Shaping a minibinder against ribosome-binding factor A

A phenylalanine on a helix of ribosome-binding factor A, from Afipia carboxidovorans, was the landmark of this site. Glutamates followed it along the helix, and neighbouring strands offered a largely nonpolar surface. All structures and outcomes here were computed, and experiments might tell a different story.

Target sequence: MPRHSRGKSSSSASGASQRQLRVGELIRHAMADILAQGGVHDDTLAGHIITVPEVRMSPDLKLATVYVMPLGGHDTEAVLAALAHNKKFLRGEVAHRVNLKFAPELRFRVDERFDEAERIEKLLRTPAVQRDLNSDSDDNA

Starting binder, 85 residues: NERLYRMYERILRMIDEILRMFRELGDRRGYRESRELKRVLKRIYRRLAEAGMYEVLERRLEYMSRIAESIYLYAKYQLEKMRAQ

Here is the predicted structure of the unmutated complex.
Amino acid sequence: MPRHSRGKSSSSASGASQRQLRVGELIRHAMADILAQGGVHDDTLAGHIITVPEVRMSPDLKLATVYVMPLGGHDTEAVLAALAHNKKFLRGEVAHRVNLKFAPELRFRVDERFDEAERIEKLLRTPAVQRDLNSDSDDNA
Amino acid sequence: NERLYRMYERILRMIDEILRMFRELGDRRGYRESRELKRVLKRIYRRLAEAGMYEVLERRLEYMSRIAESIYLYAKYQLEKMRAQ
């Protein structure tokens, strides 16, 4: 079987299989829905609008990393602690909504991508950067 | 890039629905934060489209869409609960 040839590569390359991506999206939507409904009886969670921009699955589908962003960016540590405290309840609710053979463990992380773009734009507009960009300006009139 | 503009418009319409729902709910904080989200979306679209950074723009629009969806679900549930009282 010396084909050499092409295409042997690849299955490991991308990191996330189609099944991981599909299950991640199902859990993302389920989690957003569970948190929106307020079925978790927790005062900290009830006091926040918690967005769920991404869920990443482990390759064996046994761990779901749930990225959350509390709207407005307030109290992220308290929200993470409250999510972790309610982990068993949330796992059960996810299991009811997503038809998986085994319910995955949940791990919660803050999604920082909302603020990253803003920070980068501020850096590009610093006085030093702006002065360099303006060195060719006709502003000398 | 017409495809990205249509994505952008879809997200704007979703946020406008969110704002109407929070106004009906009387949820001033939800309204204010969603209005801020709309402003951020417009700024990101303008800056990245002007820079020609379309791959980055697409990823940011997908991200913003998922945030908007989460808020939409929250506002919809709250409104349904209020109407059932």

That phenylalanine, target F114, lay against binder L37 and V40 from helix 2 and Y63 and M64 from helix 3. The rest of helix 3 crossed the target's strands toward its A36 and Q37. Each trial made substitutions in the best binder so far, the incumbent.

Trial 1, R47K+R60F, ranked lower than the starting design. On binder helix 2, lysine preserved the salt bridge to target E121. On helix 3, phenylalanine gave up arginine's hydrogen bond to the target's R113 backbone and rested on its A117. Binder Y63 also lost a backbone hydrogen bond, but neither substitution could be blamed individually.

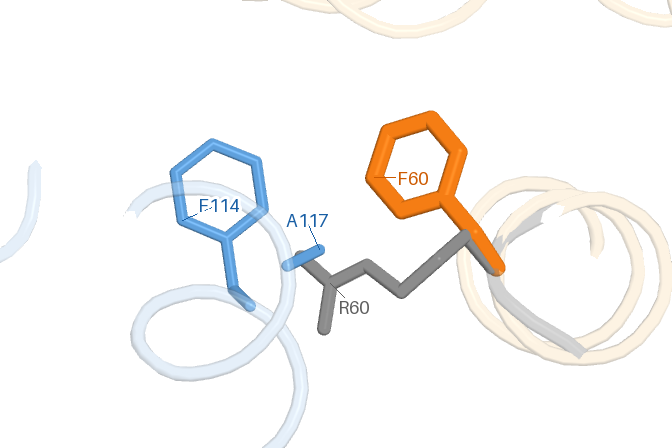
R60F near target F114 and A117, with the old binder laid onto the new pose, the old side chain gray, the new one orange and target residues blue. In every panel, a dashed line is a polar contact in that particular model; the text counts only contacts that most of the models share.

With R60D+M64V+E69D+L73Y in trial 2, the modelled interface deteriorated sharply. Binder D60 brought negative charge close to target E116, and the short V64 no longer reached target F114. Binder D69 kept the salt bridge to target R28, while Y73 left target A32 and took over hydrogen bonding to target H29. Repulsion and lost nonpolar packing were both plausible costs.

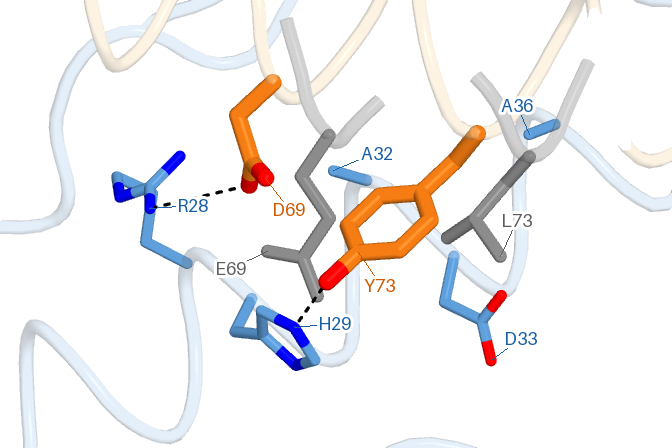
L73Y and E69D beside target R28, H29, A32, D33 and A36.

Trial 3 isolated L73Y, which came out behind in the prediction. Leucine had nestled against target A32, whereas tyrosine only grazed target H29 and A36. The large ring apparently fitted this alanine-bearing helix face less well than a branched aliphatic side chain.

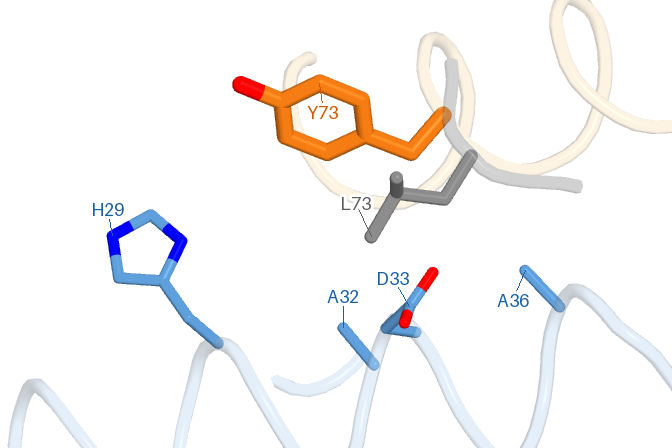
L73Y with target H29, A32, D33 and A36.

Y63Q, in trial 4, was predicted to weaken binding. The binder's tyrosine had lain among target P53, D111, R113 and F114, hydrogen bonding to D111 and the F114 backbone. Glutamine formed hydrogen bonds to target E54 and D111 but lost P53 and the backbone bond. Polar contacts seemed a poor replacement for the ring's broad packing surface.

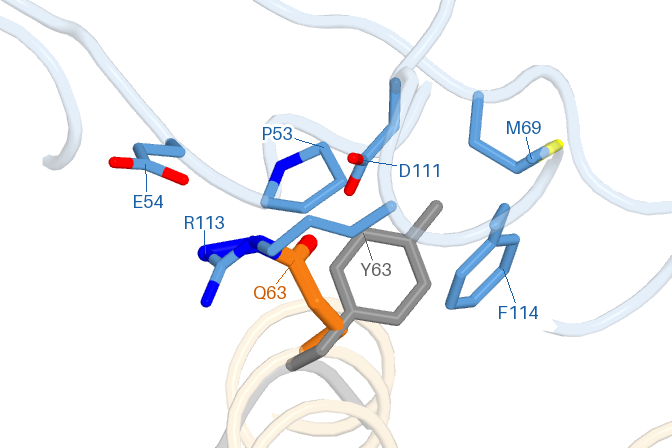
Y63Q among target P53, E54, D111, R113 and F114.

Trial 5 combined R43K+R47K+Y63I+Y74F and ranked about level with the incumbent, which stayed. Of the tyrosine's partners, binder I63 retained only target R113, and binder F74 kept target I49 but lost A36. On helix 2, K43 formed salt bridges with target E118 and E121, while K47 exchanged its bridge for packing. Gains along the acidic helix may have offset the losses.

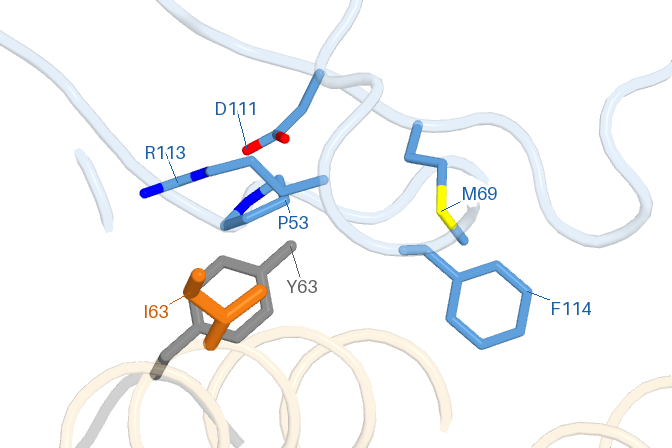
Y63I among target P53, M69, D111, R113 and F114.

In trial 6, R29E+Y63I+S70N+Y77K probably ranked lower. Binder I63 again touched only target R113, position 29 remained at the fringe, and N70 preserved serine's contacts. Binder K77 gained a salt bridge to target D33, but the binder shifted and its E69 lost the bridge to target R28. The movement made a single cause hard to identify.

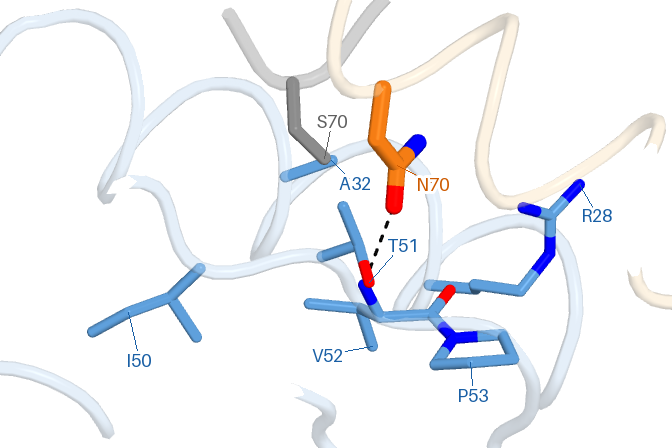
S70N near target R28, T51, V52 and P53.

M64V+I67V+L73T+Y74M, trial 7, was predicted to be severely damaging. Binder V64 lost target F114, V67 lost target P53, and T73 moved from target A32 to A36, although M74 kept tyrosine's partners. The binder changed position, also parting its L37 from target F114. Trimming so much of helix 3 at once likely left too little nonpolar bulk to fill the interface.

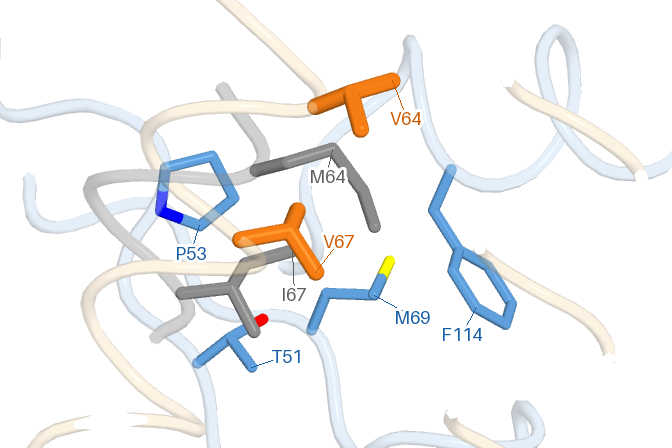
I67V and M64V with target T51, P53, M69 and F114.

Trial 8 tested S70N alone, and it was predicted to be tolerated, without displacing the incumbent. Like serine, asparagine sat against target T51 and hydrogen bonded to the target's V52 backbone. Either compact polar side chain appeared able to satisfy this exposed stretch of main chain.

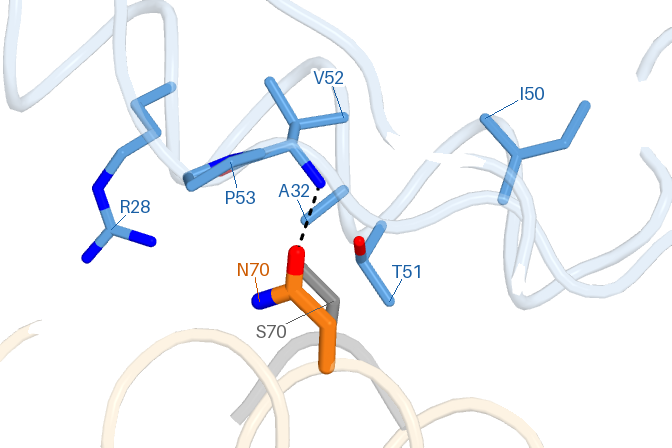
S70N beside target I50, T51, V52 and P53.

S70D, in trial 9, was predicted to strengthen binding. Aspartate made the same contacts with target T51 and V52, so these did not explain the gain. Farther along helix 3, binder L73 reached target A36, Y77 hydrogen bonded to target D33, and K81 to the target's Q37 backbone, suggesting a subtly better seating of the helix. This design became the incumbent.

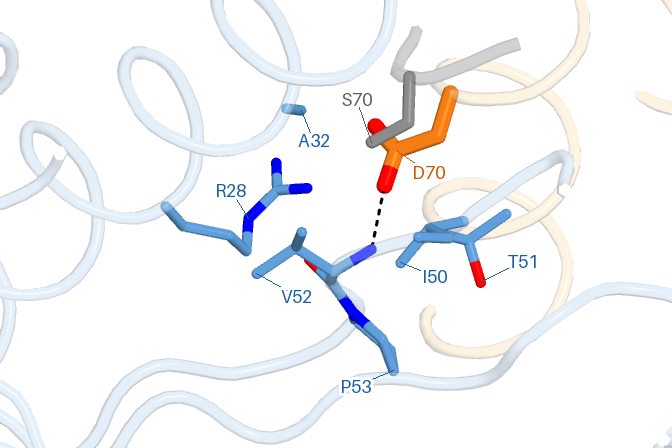
S70D near target R28, T51, V52 and P53.

Trial 10, I44V+Y54F+Y63L+Y77V, left the ranking essentially unchanged and was not retained. Binder positions 44 and 54 had no lasting target contact before or after. L63 touched only target F114, and V77 lost target D33 while staying against A36 and Q37. The binder shifted and its R43 paired with target E118, perhaps compensating for the smaller side chains.

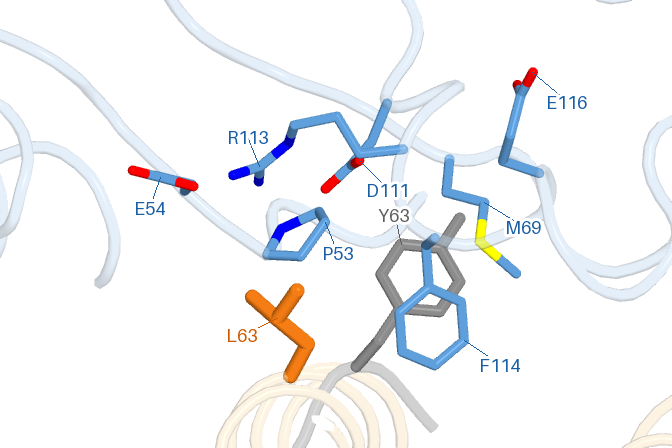
Y63L among target P53, D111, R113 and F114.

R66F+D70S came out slightly behind in the prediction for trial 11. On helix 3, F66 still leaned on target R28 and P53, but could not reproduce arginine's salt bridge to target E25 or its hydrogen bond to the P53 backbone. Binder S70 kept the local contacts. Reversing the earlier gain could have accounted for the decline, so phenylalanine was not shown to be harmful.

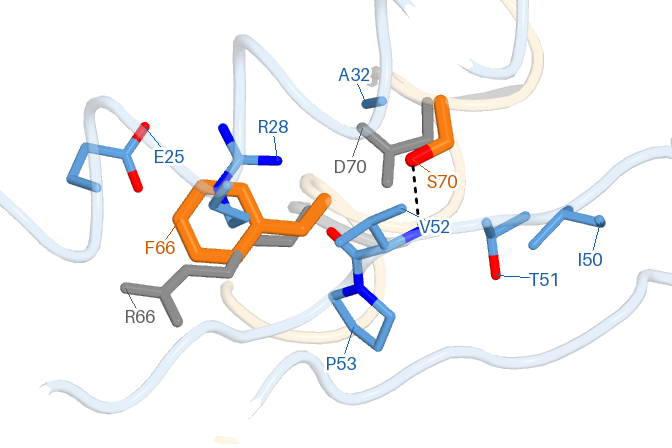
R66F and D70S with target E25, R28, T51, V52 and P53.

Trial 12 introduced F22L on helix 1, with a neutral predicted effect, and the incumbent stood. Phenylalanine had rested on target I49, which the smaller leucine scarcely reached. This contact seemed to contribute little, possibly because binder Y74 also covered I49.

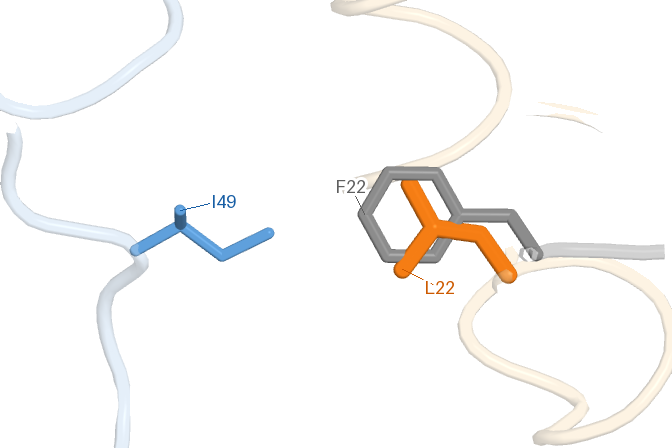
F22L next to target I49.

In trial 13, D70Q+L73V+Y74W+Y77H ranked far lower. Binder Q70 maintained the hydrogen bond to the target's V52 backbone, and W74 still met target A36 and I49. However, V73 lost its hold on the target, and H77 merely brushed target D33, A36 and Q37. The binder moved, and one reading is that added bulk at 70 and 74 combined badly with shorter neighbours.

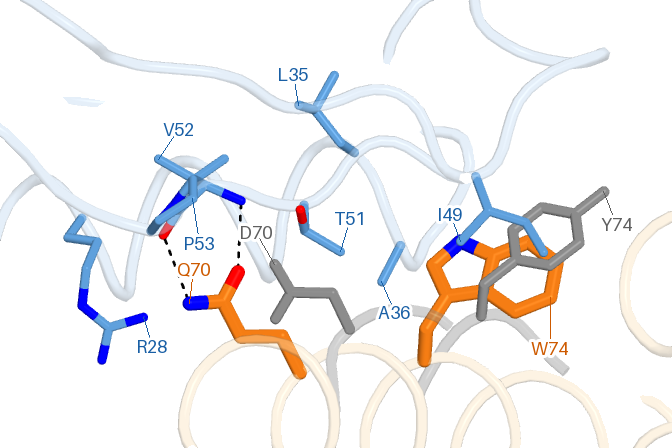
D70Q and Y74W with target A36, I49, T51 and V52.

Trial 14 applied R47A+R60F, and the modelled interface improved slightly. Binder R47, by then lying against target L124, gave way to an alanine touching target E121. F60 again traded a backbone hydrogen bond for packing on target A117. Binder I44 gained target A117 and E118, and binder R43 formed a salt bridge to E118. Both substitutions were carried forward. The contrast with trial 1 suggested that the company R60F kept, at position 47 or 70, mattered.

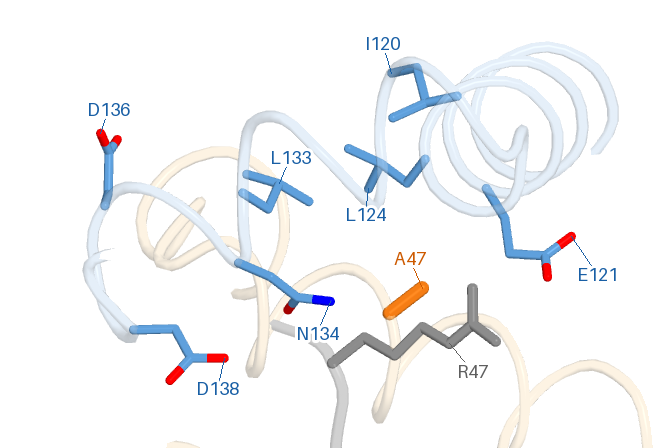
R47A near target I120, E121 and L124.

Y63F+R66Y, trial 15, was predicted to be tolerated and was not adopted. Lacking a hydroxyl, binder F63 lost the hydrogen bond to target D111, but it preserved the ring's packing and added target M69. Binder Y66 replaced the salt bridge to target E25 with a hydrogen bond. The hydroxyl at 63 thus looked dispensable in this setting.

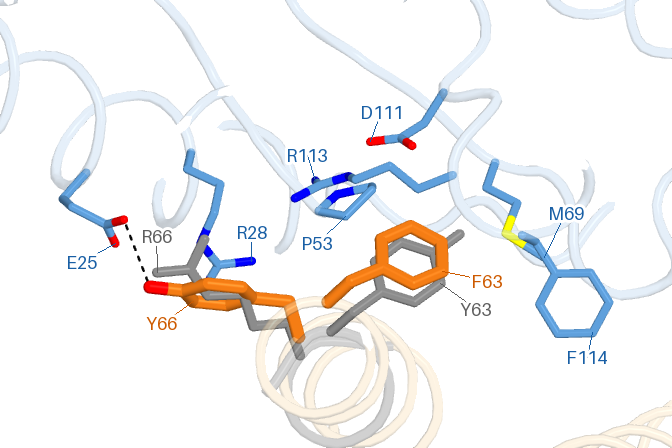
Y63F and R66Y among target E25, R28, P53, M69, D111 and F114.

Trial 16, E33D+E36H+A47R+Y77V, came out narrowly ahead in the prediction. On helix 2, binder D33 added a hydrogen bond to target H74. Binder H36, replacing a glutamate with no stable partner, lay against target F114 and hydrogen bonded to target E118, a plausible role for a polar ring between aromatic and acidic neighbours. The restored R47 formed a salt bridge with target E121, while V77 gave up hydrogen bonds but stayed on target A36 and Q37. All four entered the incumbent, with their separate contributions unresolved.

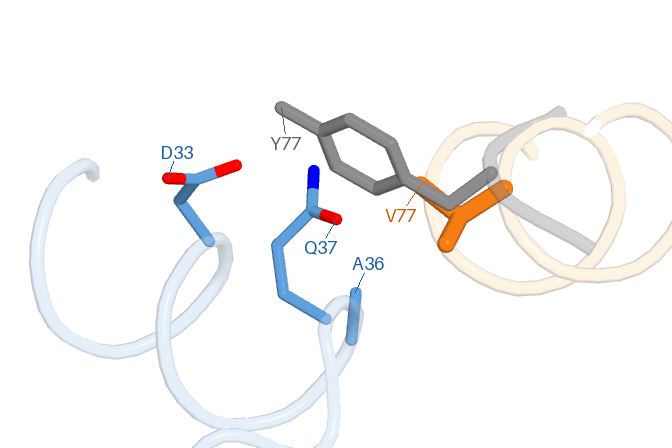
Y77V beside target D33, A36 and Q37.

D27M+V40K+R47E+I67R ranked about the same in trial 17 and was set aside. Binder M27, in a loop, remained marginal. K40 kept target F114 and paired with target E118, whereas E47 faced the like charge of target E121. R67 lay along target T51, P53 and M69, hydrogen bonding to T51 and the target's P70 backbone. These new polar contacts may have balanced the repulsion and the hydrogen bonds lost by binder D33 and H36.

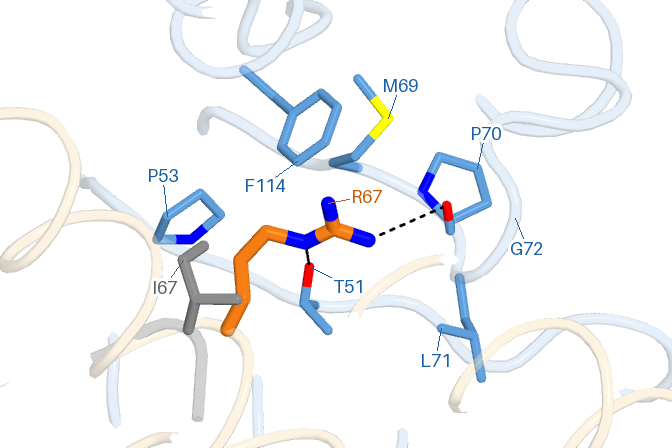
I67R among target T51, P53, M69 and P70.

With Y63L+V77K in trial 18, the modelled interface held roughly steady, and the incumbent remained. Binder L63 kept target P53 and R113 but lost D111 and F114. Binder K77 preserved valine's packing and added a salt bridge to target D33, which may have made up the difference.

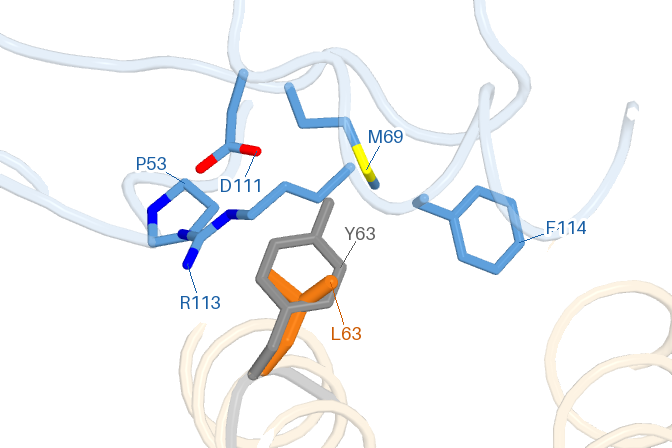
Y63L with target P53, M69, D111, R113 and F114.

The best design overall came from trial 16 and carried E33D+E36H+R60F+S70D+Y77V, position 47 having returned to arginine. It ranked far higher than the start, and its interface was predicted with confidence.

Final binder: NERLYRMYERILRMIDEILRMFRELGDRRGYRDSRHLKRVLKRIYRRLAEAGMYEVLERFLEYMSRIAEDIYLYAKVQLEKMRAQ

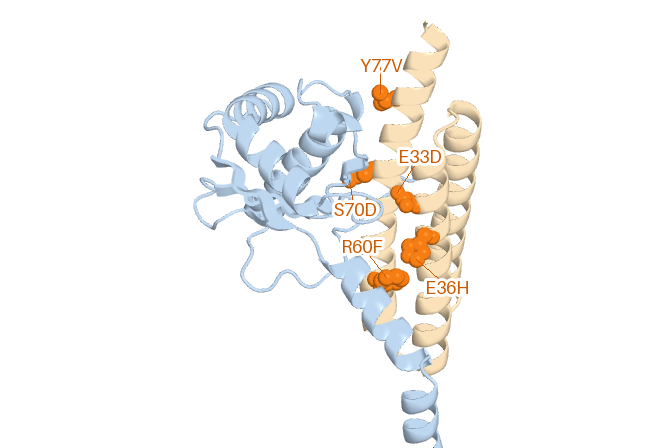
The final complex, with the target pale blue, the binder pale orange and side chains that differ from the start as orange spheres.

Taken together, the predictions favored a binder that enclosed target F114 with nonpolar and aromatic side chains, here H36, L37, V40, Y63 and M64, and covered the strands with I67, I71 and Y74. An aromatic ring at binder position 63 gave the broadest packing, while leucine or isoleucine broke even in some combinations. Position 70 suited a compact polar residue facing the target's V52 backbone, and aspartate there was the only substitution predicted to be advantageous on its own. Leucine fitted position 73, whereas 22, 66 and 77 appeared more accommodating. Along helix 2, hydrogen bond donors and positive charges complemented target E118 and E121, although the salt bridge from position 47 was not essential.

The predictions disfavored glutamine at binder position 63 and tyrosine at 73. The largest declines all accompanied several simultaneous substitutions on helix 3 that included shortening M64, I67 or L73, so the safest inference was to preserve that nonpolar face while adjusting the contacts around it.